Nanobody mutations against a bacterial Roadblock/LAMTOR2 domain-containing protein

Target: MNIQKLNGCLEGLRKDLGDGLLASSIVSTDDGQVLVATDRSNTAGATLLNEITASIREGLKTYPVELGQYYYIDVAGNMGILAIPFGDYQWAIVVNKKQVKLGLLLNVVLPNIINAFEDAVVS

Starting nanobody, numbered sequentially along the chain: QVQLQESGGGLVQAGGSLRLSCAASGQFSSRFSVGWFRQAPGKEREFVALILGLSGKTYYADSVQGRFTISRDNAETTVYLQMNSLKPEDTAVYYCAADRSATSRRTMGNGYWGQGTQVTVSS

Computed backbone of the complex, before any changes:
């Protein structure tokens, strides 16, 4: 894992989403340690999202399917949460749905940021 | 929980080709990253190639770049290492390893390992 490349992931995401990016962090799934974040004072959300990811994986064990590269939570109001678990890390992304269209996020932004995230983690 | 078995090793002349297979069974899935490592007599085990779970992105050691290709079958239970333009210095025991967490090109230290297959490249 390369911390400078993880910071580059957050910077690239800000460039892609502008003011539509409300918050973002990359955390360890083992202990919830925040490695990089747009606001390091918001660590409780990282632990919660790690627990949500674990619960999804546990629930899916009863089916012949597995969690893929991401999931998205449509939060009531104007917020959406995108989770990208990879290796021992998870990238949490909170967007303003009025400024960030879901189709562009998932089909244009997401493939590029997943690629950068993978490179940062395996480095 | 996961069992790995290498096959396809043997004796080959320099400049020849060989294809190694890593067959996975048990609680294995496409989420696992799979790597090939090798160990020559009197040397430490070294990284050869990695294919990431889900994305399928590949990484190679500099010494094998352009000669070796890692791939997965369509059922994603067997990982291959196609070795072309073999050299005497490629002589080693080749191991496959799989890990849900191991995303480092250096080791699969927390993963599952096969027993290895011998590759001998003669002059």
């Amino acid at each position: 894992m390369n911390i400078q490349k993880l910071n580059g992931c957050l910077e690239g995401l800000r460039k892609d989403l502008g003011d539509g990016l409300l918050a973002s962090s990359i955390v360890s799934t083992d202990d919830g340690q925040v490695l990089v974040a747009t606001d390091r004072s918001n660590t409780a959300g990282a632990t919660l999202l790690n627990e949500i990811t674990a619960s999804i994986r546990e629930g899916l064990k009863t089916y012949p399917v597995e969690l893929g590269q991401y999931y998205y939570i449509d939060v009531a109001g104007n917020m959406g949460i995108l989770a990208i678990p990879f290796g021992d890390y998870q990238w949490a992304i909170v967007v303003n749905k009025k400024q960030v269209k879901l189709g562009l996020l998932l089909n244009v932004v997401l493939p590029n940021i997943i690629n950068a995230f993978e490179d940062a983690v395996v480095s | 929980q996961v069992q790995l078995q290498e096959s396809g090793g043997g004796l080959v002349q320099a400049g020849g080709s060989l294809r190694l297979s890593c067959a996975a069974s048990g609680q294995f899935s496409s989420r696992f990253s799979v790597g090939w490592f090798r160990q020559a007599p009197g040397k430490e085990r070294e990284f050869v190639a990695l294919i990431l779970g889900l994305s399928g992105k590949t990484y190679y050691a500099d010494s094998v770049q352009g000669r070796f290709t890692i791939s997965r079958d369509n059922a994603e239970t067997t990982v291959y290492l196609q070795m072309n333009s073999l050299k005497p210095e490629d002589t080693a025991v080749y191991y496959c390893a799989a890990d849900r967490s191991a995303t480092s090109r250096r080791t699969m230290g927390n993963g599952y390992w096969g027993q290895g297959t011998q590759v001998t490249v003669s002059s």

Every structure and effect on binding described here is computed, not measured.

1. Binder Y59, in CDR2, hydrogen-bonds to target D119 and rests against target V122. What does Y59F do to the starting design, the first baseline? Prediction: Binding is much weaker, and the complex cannot be modelled reliably. Phenylalanine keeps the ring but lacks the hydroxyl, suggesting that the bond to D119 matters here. The baseline stays.

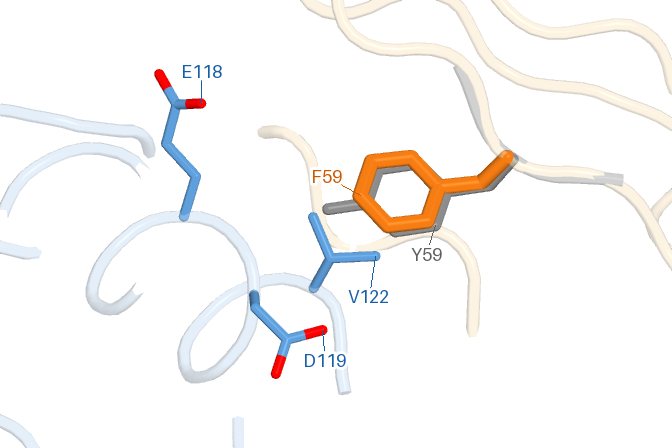
Y59F near target E118, D119 and V122, with the old side chain gray, the new one orange and target residues blue. Throughout, dashed lines are the polar contacts of just the one model drawn; a bond that most other predictions lack is treated as absent in the text.

2. Binder R100, in CDR3, forms a salt bridge with target E66. How does R100K fare? Prediction: The mutation is computed to be favorable and joins the baseline. Lysine keeps the positive charge but gives up the bridge and only grazes target G87, so the contacts do not explain the gain.

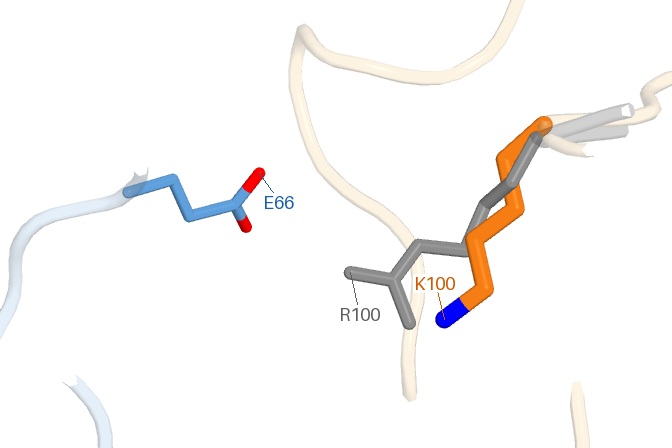
R100K with target E66.

3. Binder S30, in CDR1, has no stable contact, Y59 meets target D119 and V122, and A102, in CDR3, brushes target D88. What follows from S30I/Y59F/A102P? Prediction: Binding is reduced, and the baseline holds. The binder shifts: I30 grazes target E66, P102 meets V122, and F59 has no lasting contact. Binder L54 gains contacts, including target Q69, but binder L52 leaves target F86 and binder K57 loses its hydrogen bond to target N115. Those losses may outweigh the gains.

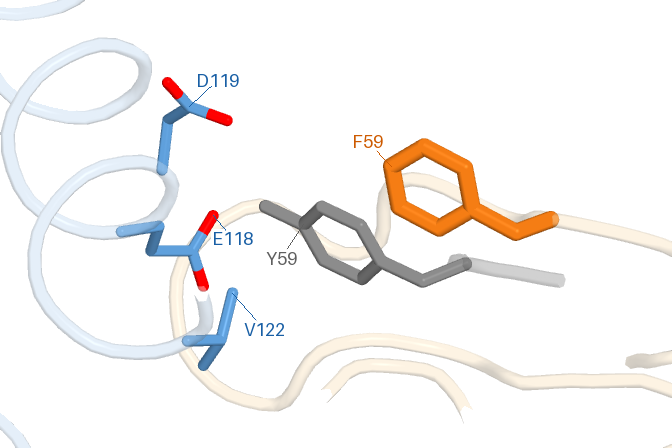
Y59F with target E118, D119 and V122.

4. Binder S55 hydrogen-bonds to target E118, while binder K100 lightly touches target G87, and R105 target V122 and S123. What is expected of S55D/K100V/R105S? Prediction: The calculation strongly disfavors the set, which yields no dependable structure and is dropped. Aspartate could repel E118, though no mutation is isolated.

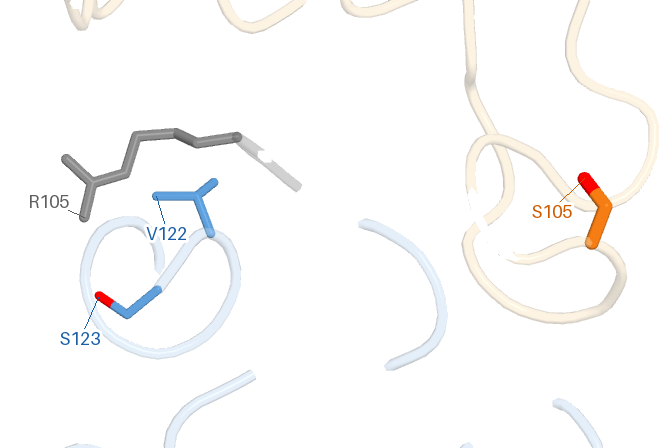
R105S laid onto the baseline pose, with target V122 and S123.

5. Binder L50 lies against target V122, S101 shares a backbone hydrogen bond with target D88, and R105 skims target V122 and S123. How does L50A/S101D/R105E compare? Prediction: Binding is greatly reduced and the pose is uncertain, so the baseline remains. Alanine offers V122 less nonpolar surface, and two new carboxylates may suit this acidic region poorly.

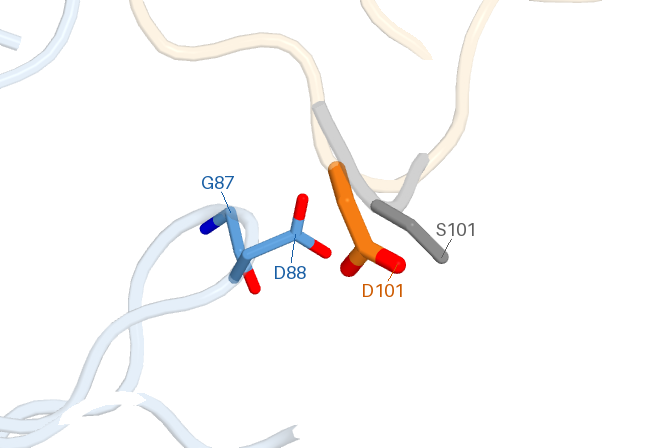
S101D laid onto the baseline pose, with target G87 and D88.

6. Binder Y59 engages target D119 and V122, S101 bonds to the target's D88 backbone, and S104 just reaches V122. What does Y59L/S101M/S104A bring? Prediction: This variant is expected to bind far more weakly, has no reliable pose and is set aside. Three hydroxyls disappear; the first trial suggests that losing the one on Y59 could suffice.

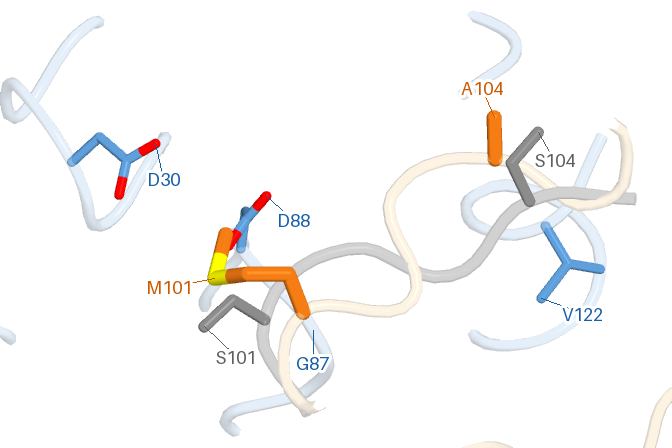
S101M and S104A laid onto the baseline pose, with target D30, G87, D88 and V122.

7. In the binder, G53 makes no consistent contact, L54 sits against target G68, and A102 grazes target D88. What is the effect of G53A/L54N/A102P? Prediction: It is computed to be unfavorable and is not kept. A53 remains out of contact, N54 meets target Q69 and hydrogen-bonds to target E118, and P102 rests on target F86. The binder again loses its L52 contact with F86 and its K57 bond to target N115, which the new contacts apparently cannot offset.

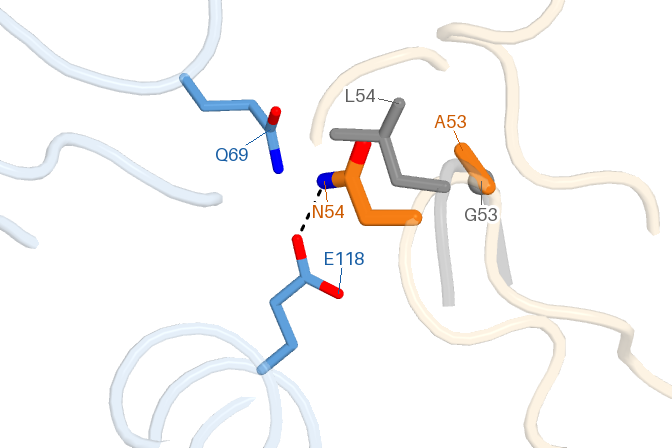
L54N and G53A with target Q69 and E118, the old binder laid onto the new pose.

8. Binder A102 only brushes target D88. What does A102P do alone? Prediction: Binding is reduced, so the baseline stands. The proline ring settles against target F86 and V122, and the binder's CDR2 gains backbone hydrogen bonds to target E118. However, binder L52, L54 and K57 lose their links to target F86, G68 and N115, respectively. Proline may suit the nonpolar patch while unsettling CDR2.

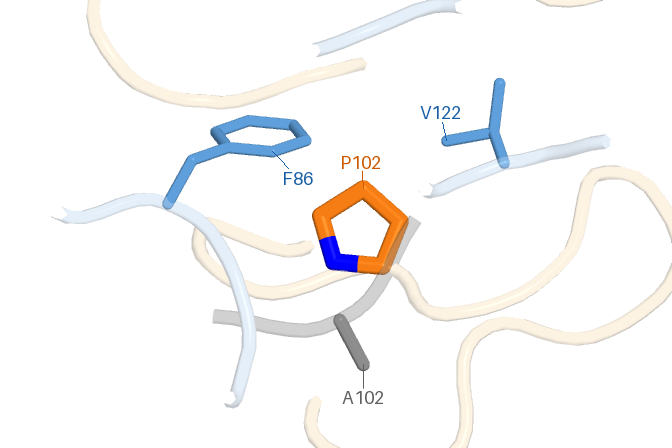
A102P with target F86 and V122, the old binder laid onto the new pose.

9. Binder Y59 bonds to target D119 and leans on target V122. How does Y59R perform? Prediction: It is strongly disfavored by the calculation, gives no trustworthy complex and is discarded. Arginine could in principle pair with D119, but charge seems a poor substitute for a ring and hydroxyl here.

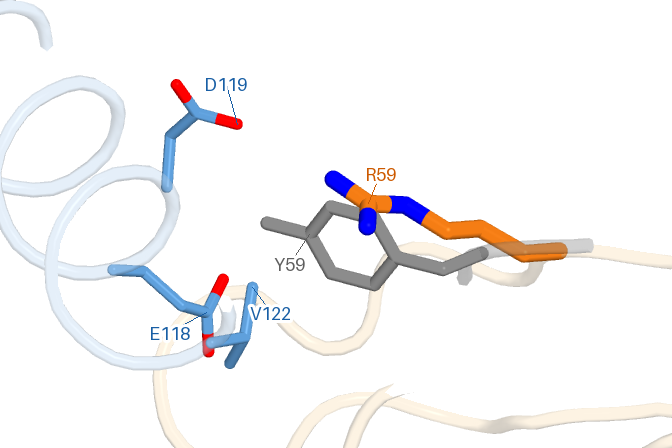
Y59R with target E118, D119 and V122.

10. Binder L52 nestles against target F86, E118 and V122; binder T103 skims target F86, V121 and V122; and binder R105 grazes target V122 and S123. What about L52R/T103F/R105H? Prediction: Binding drops sharply and the placement is unresolved, leaving the baseline in place. A charge at 52 may be costly on this largely nonpolar patch, but the other mutations could contribute.

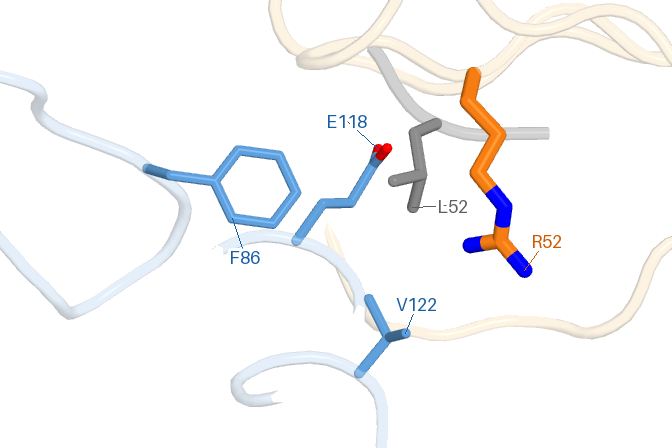
L52R with target F86, E118 and V122.

11. Binder S30 has no persistent contact with the target. What does S30I do alone? Prediction: The variant is modelled to bind much more weakly, without a reliable pose, and is not retained. The contacts offer no explanation; a branched side chain might alter the shape of CDR1.

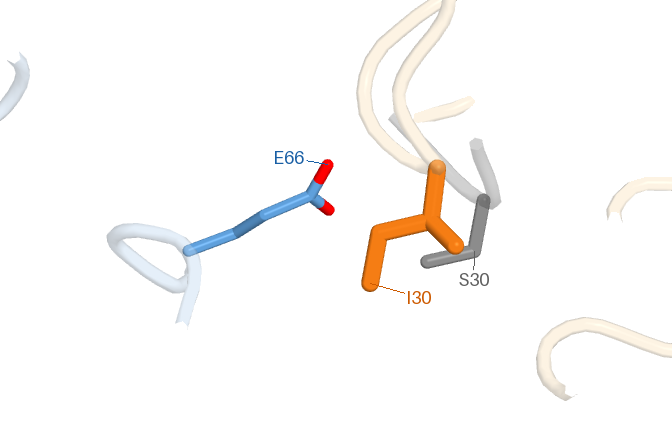
S30I with target E66.

12. Binder Y59 holds target D119 and V122, while K100 brushes target G87 and R105 brushes target V122 and S123. How does Y59F/K100L/R105K fare? Prediction: It is computed to be highly unfavorable, with an uncertain structure, and the baseline continues. Y59F was already costly alone, so little can be inferred about the other two mutations.

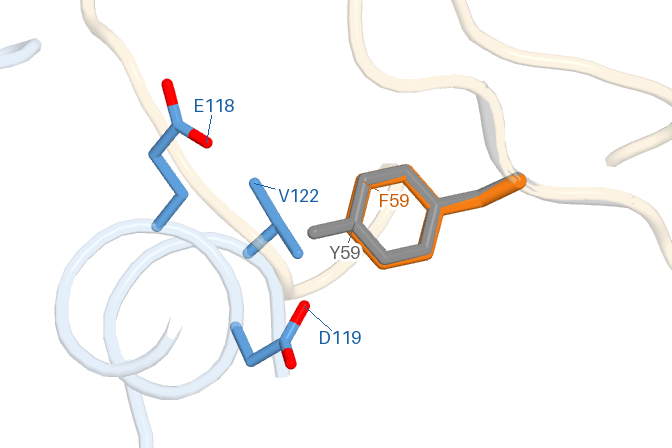
Y59F laid onto the baseline pose, with target E118, D119 and V122.

13. Binder R105 makes light contact with target V122 and S123. What results from R105W? Prediction: Binding is greatly reduced and no dependable pose emerges, so arginine stays. Its faint contacts do not account for this, but a flexible, positive side chain may suit the target's acidic final helix better than a bulky ring.

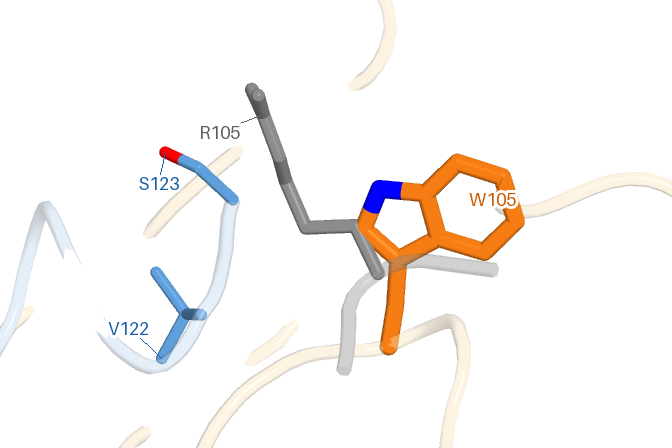
R105W laid onto the baseline pose, with target V122 and S123.

14. Binder R31 lies against the like-charged target R57, S55 hydrogen-bonds to target E118, and S101 bonds to the target's D88 backbone. What is expected of R31K/S55K/S101K? Prediction: The calculation strongly disfavors it and cannot place the binder with confidence; the baseline persists. Although lysines complement acidic residues, they may be too long for the two serine sites.

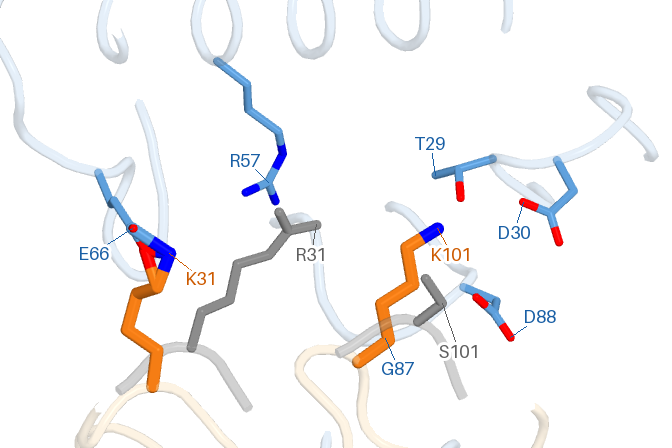
S101K and R31K with target T29, D30, R57, E66, G87 and D88.

15. Binder S30 lacks a stable contact, L54 rests on target G68, and A102 grazes target D88. What follows from S30I/L54I/A102P? Prediction: This variant is expected to bind much more tightly and becomes the baseline. I30 lies against target E66, I54 keeps G68, and P102 meets target V122. Binder T103 gains a backbone hydrogen bond with target M1, although binder R105 nears the like-charged target K5, S29 loses its bond to E66, and L52 leaves V122. Unlike the earlier proline variants, this one keeps L52 on target F86 and K57 bonded to target N115. S30I and A102P were each unfavorable alone and L54I was never isolated, so the credit belongs to the combination.

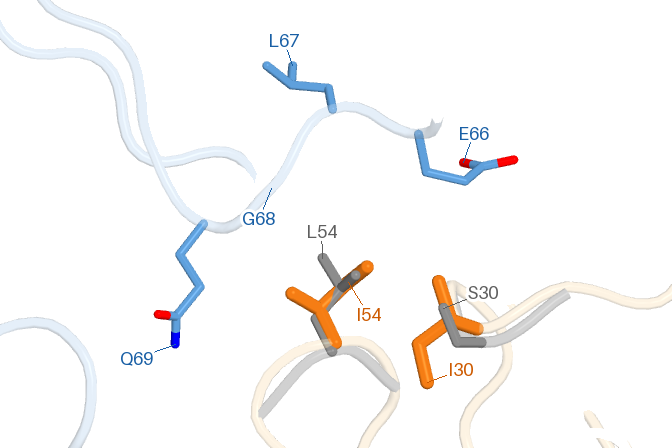
L54I and S30I with target E66, L67, G68 and Q69.

16. Binder I54 touches target G68, K57 hydrogen-bonds to both the side chain and backbone of target N115, and T103 shares a backbone bond with target M1. How does I54W/K57H/T103Q compare? Prediction: Binding is much weaker, and the baseline is kept. W54 adds contact with target Q69, and Q103 adds a hydrogen bond to target D88. However, H57 loses the bond to the N115 backbone, and binder I30 leaves target E66. Histidine's shorter reach or tryptophan's bulk may be responsible.

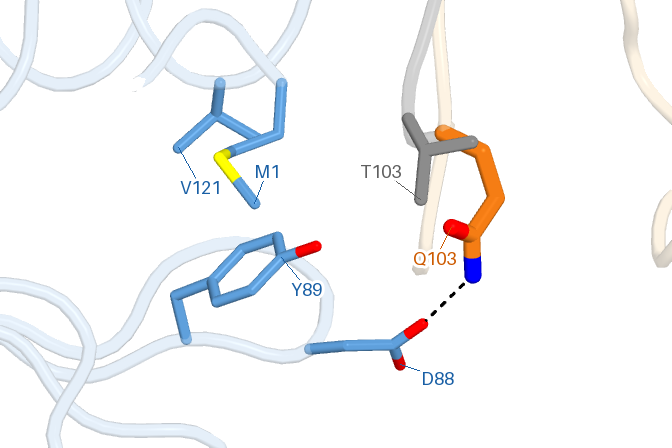
T103Q with target M1, D88, Y89 and V121.

The best design, S30I/L54I/R100K/A102P, has a confidently modelled interface and is predicted to bind much more tightly than the start: QVQLQESGGGLVQAGGSLRLSCAASGQFSIRFSVGWFRQAPGKEREFVALILGISGKTYYADSVQGRFTISRDNAETTVYLQMNSLKPEDTAVYYCAADKSPTSRRTMGNGYWGQGTQVTVSS

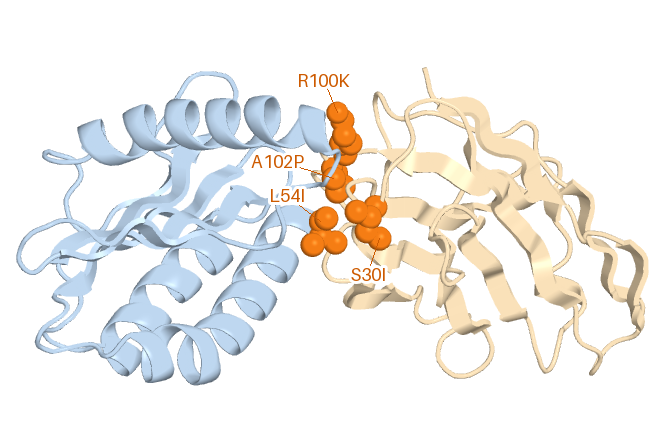
The final complex, with the target pale blue, the binder pale orange and the mutated side chains as orange spheres.

For this target, the predictions favor nonpolar side chains against F86 and V122, supplied by binder L52 and P102, and polar partners along the final helix. There, binder S55 hydrogen-bonds to target E118 and K57 to target N115, while Y59 rests against target D119 and V122. Binder R105 ends up forming a salt bridge with D119 and hydrogen bonds with V122 and target S123. Binder S101 and T103 bond to target D88 and M1. Isoleucines at binder 30 and 54 cover target E66 and G68, and are favored as a set with P102. Lysine is preferred to arginine at binder 100.

The calculations argue against replacing binder Y59 or R105, adding I30 or P102 singly, and trading the target F86 and N115 contacts for new ones. Less certainly, since these mutations came only in groups, they disfavor charge at binder 52, 55 or 101 and a large ring at 54.